# Designing a nanobody against a Psychrobacter YdcH family protein

Target, a YdcH family protein from Psychrobacter: MFHEHRDLISKLKSTDLYFQKMFDEHNKLDIEINKLENDVVKSVSREDEIDEMKRHKLALKEQIGRYLDEKSKDQ

Starting nanobody: EVQLVESGGGLVQPGGSLRLSCAASGGISSFLIIGWFRQAPGKEREFVAAIGFVVGLEAYADSVKGRFTISADNSKNTAYLQMNSLKPEDTAVYYCAKGGSGGYSDWGQGTLVTVSS

The site was mostly helical. One stretch of the target supplied Leu17, Tyr18, Lys21, Met22 and Glu25, and another ran from His56 to Asp74. Numbering is sequential along each chain and follows no antibody scheme. All structures and binding effects here were computed, and would need confirming by experiment. Each variant was made from, and compared with, the best design so far, called the incumbent.

## 1. I51V+L57G+G102F

In the binder's CDR2, Leu57 lay against target Tyr18, Lys21, Met22, Glu25 and Leu60 and made a backbone hydrogen bond to Tyr18. Ile51 only grazed target Tyr18, and Gly102 in CDR3 brushed target Leu12, Asp16, Tyr67 and Lys71. The variant was computed to be strongly unfavorable. No reliable binding pose emerged. Losing the leucine side chain was a plausible cause, although it was not tested alone.

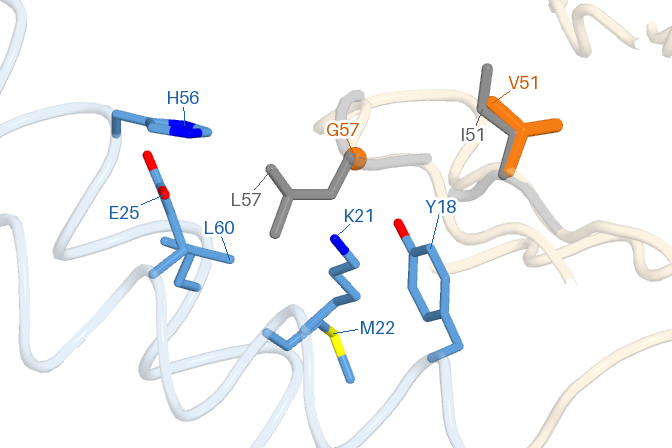
L57G and I51V laid onto the incumbent's pose, with old side chains gray, new ones orange, and target Tyr18, Lys21, Met22, Glu25, His56 and Leu60 blue. The close-ups each come from a single predicted structure, whose polar contacts are dashed; some don't hold up in repeat predictions, and the text doesn't count them.

## 2. F31Y+A50S+G100F

Phe31 in CDR1 rested on target Glu62, Gln63 and Arg66, with a backbone hydrogen bond to Gln63. Binder Ala50 met target Tyr18, while Gly100 skimmed target Tyr67 and Glu70. Together, the mutations were computed to be highly unfavorable. The binder could not be placed with confidence, leaving the cause unresolved.

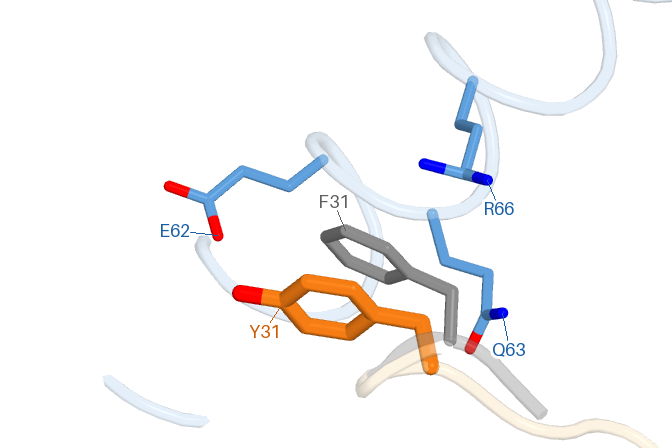
F31Y superimposed on the incumbent's pose, beside target Glu62, Gln63 and Arg66.

## 3. S29R

Ser29 in CDR1 only just reached target Arg66. Arginine here was computed to be unfavorable. It gave no dependable pose, perhaps because the two positive side chains repelled each other.

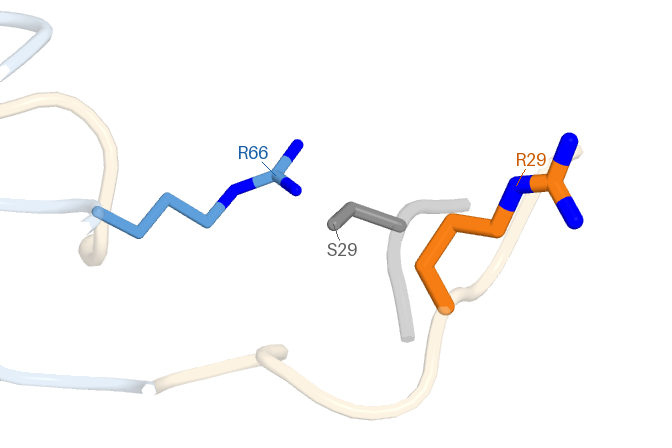
S29R with target Arg66.

## 4. G52Q+G103N+Y104D

Gly52 in CDR2 made a backbone hydrogen bond to target Tyr18. In CDR3, Gly103 brushed target Asp16, and Tyr104 brushed both Asp16 and Tyr18. The computed effect was strongly unfavorable, with no convincing pose. A side chain at position 52 may have crowded the target's tyrosine, though the other mutations could also have mattered.

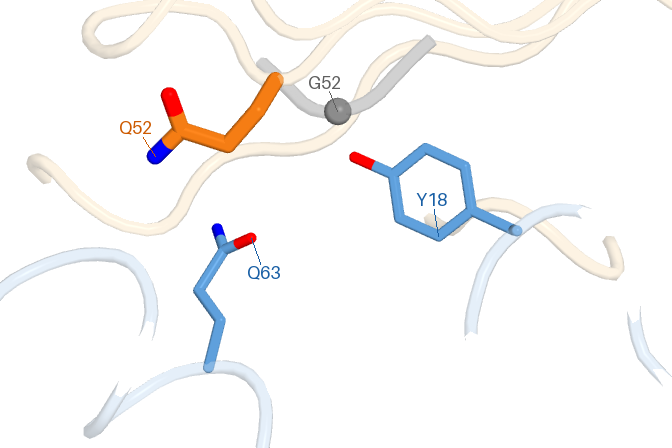
G52Q with target Tyr18 and Gln63.

## 5. I51L+G52N+Y104I

Binder Gly52, hydrogen-bonded to target Tyr18, changed again, now alongside the peripheral Ile51 and Tyr104. This set was also computed to be highly unfavorable, and its placement was uncertain. Both replacements of Gly52 were consistent with a need for glycine, but neither isolated it.

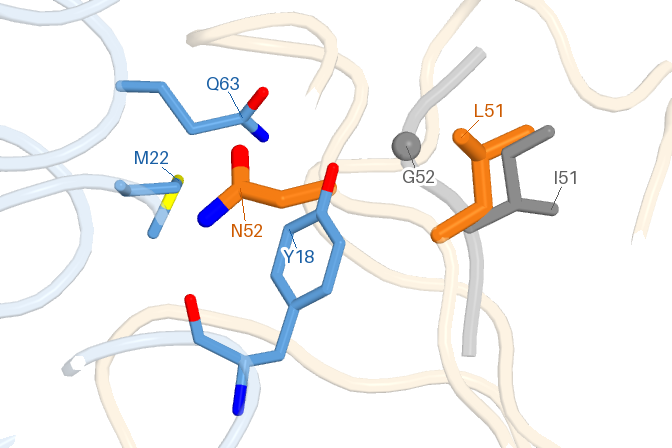
G52N and I51L laid onto the incumbent's pose, with target Tyr18, Met22 and Gln63.

## 6. I33L+V55R+L57V

Ile33 in CDR1 spanned target Tyr18, Gln63 and Tyr67. In CDR2, Val55 sat against target Ala59, Leu60 and Gln63, and Leu57 covered the patch around target Met22. The combination was computed to be very unfavorable and yielded no trustworthy pose. A long, charged arginine may have suited valine's largely nonpolar surroundings poorly.

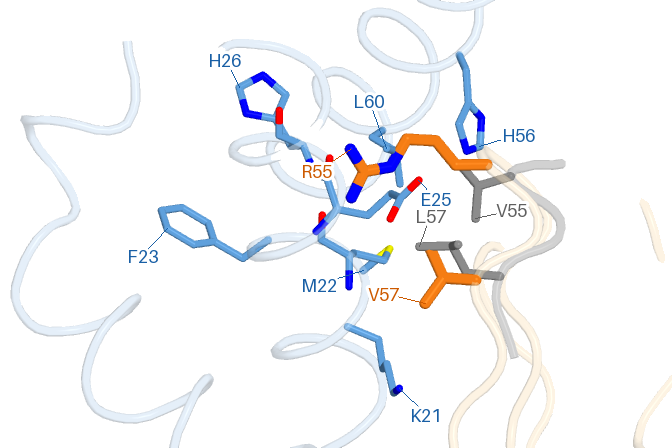
L57V and V55R overlaid on the incumbent's pose, near target Lys21, Met22, Glu25, His56 and Leu60.

## 7. G103R

Gly103 in CDR3 had only a glancing contact with target Asp16. Its replacement was computed to be favorable, and G103R was carried forward in a new incumbent. Arg103 formed a salt bridge with target Asp74, and binder Ser101 settled against target Glu70. The long, positive side chain probably tethered CDR3 to this acidic end of the site.

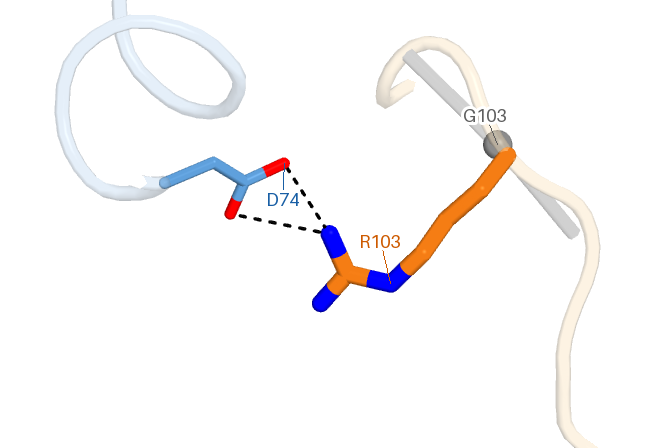
G103R with target Asp74.

## 8. I33V+I51L+G100S

Binder Ile33 contacted target Tyr18, Gln63 and Tyr67, whereas Ile51 grazed target Tyr18 and Gly100 grazed target Arg66 and Tyr67. The variant was computed to be strongly unfavorable.

Val33 retained only target Tyr18, Leu51 stayed marginal, and Ser100 had no stable partner. Binder Phe31 lost target Glu62 and Gln63, hydrogen bond included. CDR3 gained a backbone hydrogen bond from Gly102 to target Lys71 and a salt bridge from Arg103 to target Glu70. Shortening residue 33 may have loosened CDR1 more than these gains could offset.

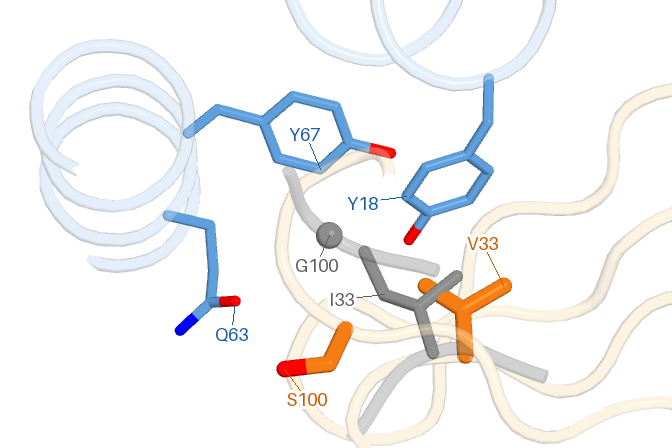
I33V and G100S with target Tyr18, Gln63 and Tyr67.

## 9. F31Y+L57V+S101G

In the incumbent, Phe31 lay on target Glu62, Gln63 and Arg66, Leu57 on target Tyr18, Met22, Glu25 and Leu60, and Ser101 on target Glu70. These mutations were computed to be favorable, and all three passed into the new incumbent.

Tyr31 and Val57 kept their backbone hydrogen bonds to target Gln63 and Tyr18, respectively. Tyr31 gave up target Glu62, and Val57 exchanged target Leu60 for Lys21. New backbone hydrogen bonds joined binder Gly101 to target Glu70 and binder Val55 to target His56, while Val55 shifted its packing from target Tyr18 to Gln63. Smaller side chains may have let the loops seat more closely, but no single mutation could be credited. F31Y and L57V had each appeared in an unfavorable variant, so a combination's result need not apply to its parts.

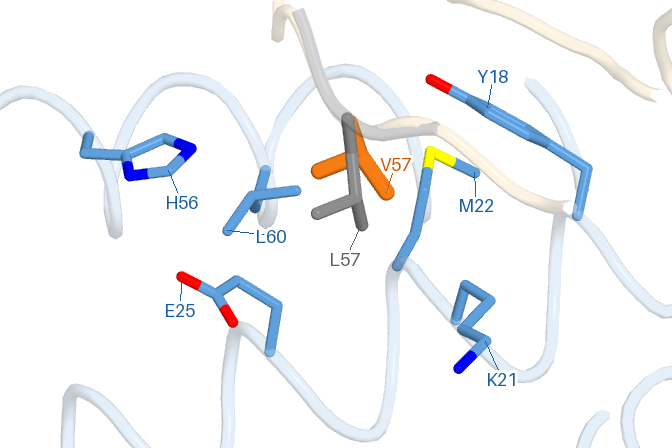
L57V with target Tyr18, Lys21, Met22, Glu25, His56 and Leu60.

## 10. V57L+G101L+R103G

Binder Val57 engaged the target's Tyr18 patch, Gly101 hydrogen-bonded to target Glu70, and Arg103 paired with target Asp74. Changing all three was computed to be highly unfavorable. Leu57 regained target Leu60, but neither Leu101 nor Gly103 held a lasting contact, and binder Val55 lost its bond to target His56. Releasing CDR3 probably contributed, even though a close approach between like charges, binder Lys65 and target Lys21, also disappeared.

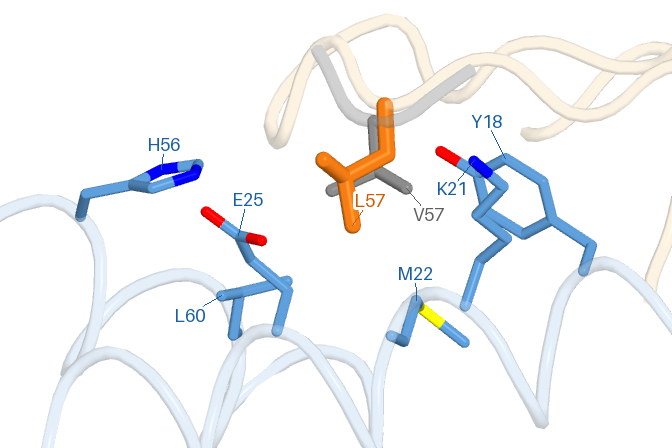
V57L with target Tyr18, Lys21, Met22, Glu25, His56 and Leu60.

## 11. Y31D+V55L+V57R

Binder Tyr31, Val55 and Val57 combined packing with backbone hydrogen bonds to target Gln63, His56 and Tyr18, respectively. The computed outcome was very unfavorable, with no reliable pose. Putting charges at two packing positions may have been costly, since charged groups resist being shielded from water.

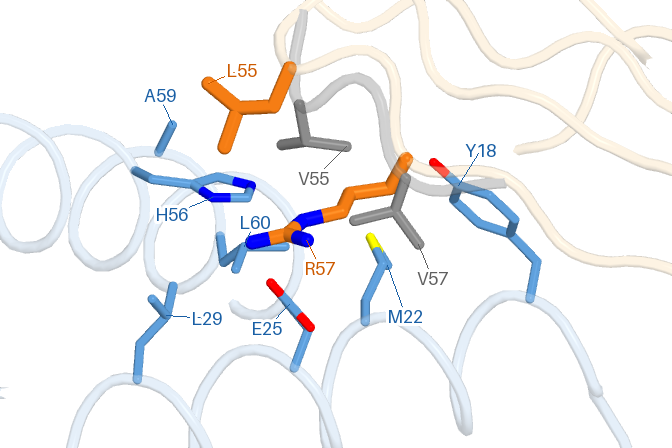
V57R and V55L laid onto the incumbent's pose, near target Tyr18, Met22, Glu25, His56, Ala59 and Leu60.

## 12. Y31F+A59H+G99M

Tyr31 rested on target Gln63 and Arg66, the binder's Ala59 met target Leu17 and Tyr18, and Gly99 skimmed target Tyr67. This variant was computed to be strongly unfavorable and could not be positioned reliably. Histidine may have been too bulky for alanine's place, although G99M added bulk as well.

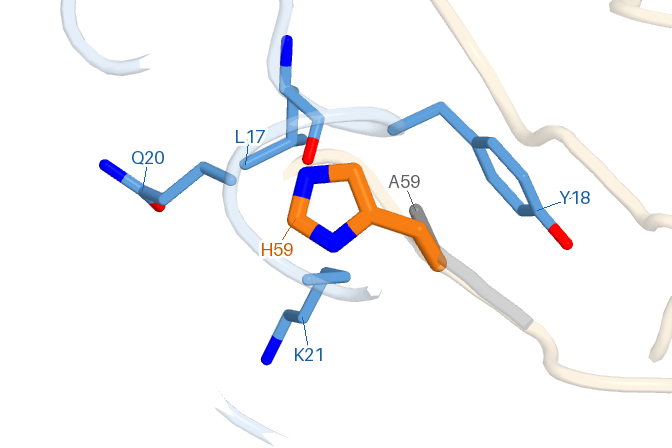
A59H superimposed on the incumbent's pose, with target Leu17, Tyr18, Gln20 and Lys21.

## 13. I51F

Binder Ile51 made only light contact with target Tyr18. Phenylalanine there was computed to be unfavorable. Its own contact remained slight, but binder Gly52 and Val57 both lost their backbone hydrogen bonds to target Tyr18, and Val57 lost target Glu25. The larger ring probably acted indirectly, by reshaping CDR2.

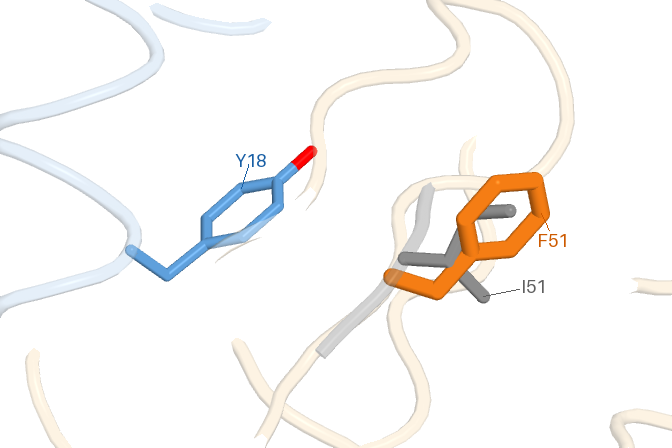
I51F with target Tyr18.

## 14. Y31F+G100Y+G102R

Binder Tyr31 contacted target Gln63 and Arg66. Gly100 brushed target Tyr67 and Glu70, and Gly102 brushed target Leu12, Asp16 and Tyr67. The set was computed to be highly unfavorable. Yet Phe31 added target Glu62, Tyr100 kept the same faint contacts, and Arg102 formed a salt bridge with target Asp74. The contacts did not explain the result.

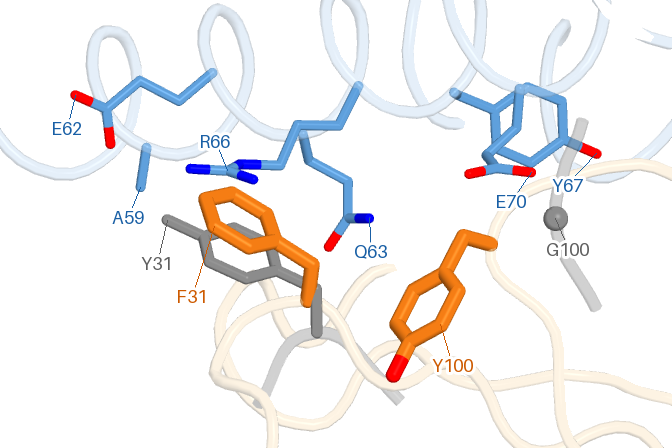
Y31F and G100Y with target Ala59, Glu62, Gln63, Arg66, Tyr67 and Glu70.

## 15. I51V+G101E+R103P

Binder Ile51 grazed target Tyr18, while Gly101 and Arg103 held target Glu70 and Asp74. Their replacement was computed to be strongly unfavorable, leaving no credible pose. Adding a negative charge and removing a positive one probably suited this acidic region badly, and proline may have constrained the loop.

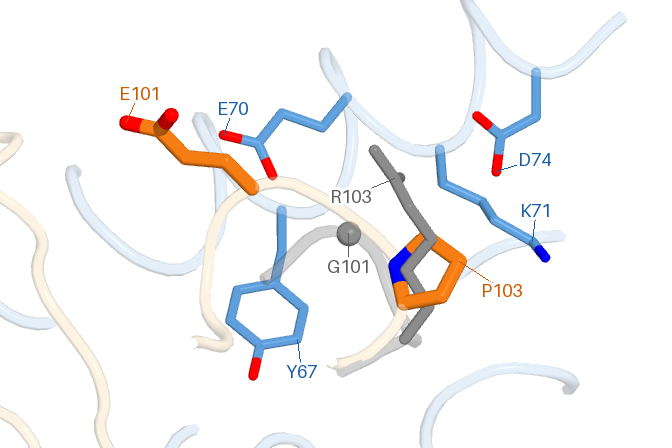
G101E and R103P overlaid on the incumbent's pose, with target Tyr67, Glu70, Lys71 and Asp74.

## 16. V55M

Binder Val55 nestled against target Ala59, Leu60 and Gln63, with a backbone hydrogen bond to His56. This single mutation was computed to be very unfavorable. Met55 touched all four residues but lost the hydrogen bond. Binder Val57 also lost its bond to target Tyr18 and its contact with Glu25. The longer side chain likely displaced CDR2, outweighing new packing of Arg103 on target Asp74 and the separation of binder Lys65 from target Lys21.

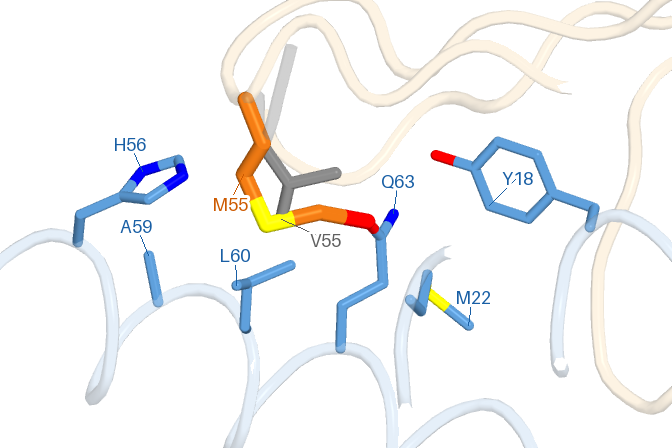
V55M with target Tyr18, Met22, His56, Ala59, Leu60 and Gln63.

## The final design and what the target wants

The best design was variant 9: EVQLVESGGGLVQPGGSLRLSCAASGGISSYLIIGWFRQAPGKEREFVAAIGFVVGVEAYADSVKGRFTISADNSKNTAYLQMNSLKPEDTAVYYCAKGGGGRYSDWGQGTLVTVSS

It carried F31Y+L57V+S101G+G103R and was computed to be far more favorable than the start, with moderate confidence in its predicted interface.

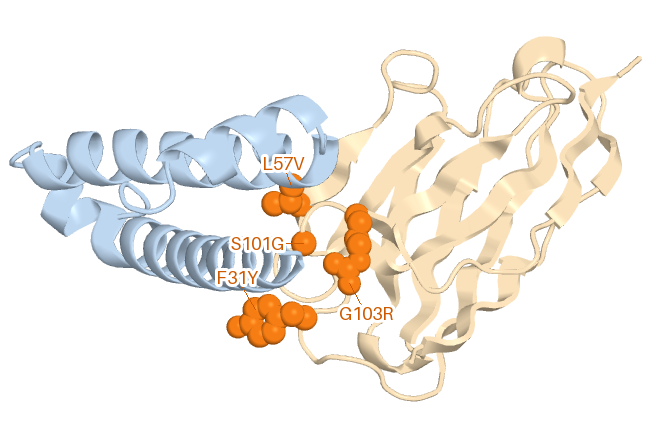
The final complex, with the target pale blue, the binder pale orange, and side chains that differ from the start as orange spheres.

The predictions favored a binder that surrounded target Tyr18 with compact, nonpolar residues: Ile33, Ala50, Gly52, Val57 and Ala59, with framework Phe47 on neighboring target Leu17. Along the other stretch, they favored an aromatic residue at binder position 31 against target Gln63 and Arg66, and a short valine at 55 beside target His56 and Leu60. At the acidic end, binder Gly101 met target Glu70 and Arg103 paired with target Asp74. Only the arginine's predicted benefit was isolated.

Single mutations argued against arginine at binder position 29, phenylalanine at 51 and methionine at 55. Combined mutations suggested, less firmly, avoiding a shorter residue at 33, bulk at 52 or 59, glycine at 57, charge at 31, 55 or 57, and acidic residues in CDR3. Overall, the predictions favored preserving CDR2's close fit and backbone hydrogen bonds while offering target Asp74 a positive charge from position 103.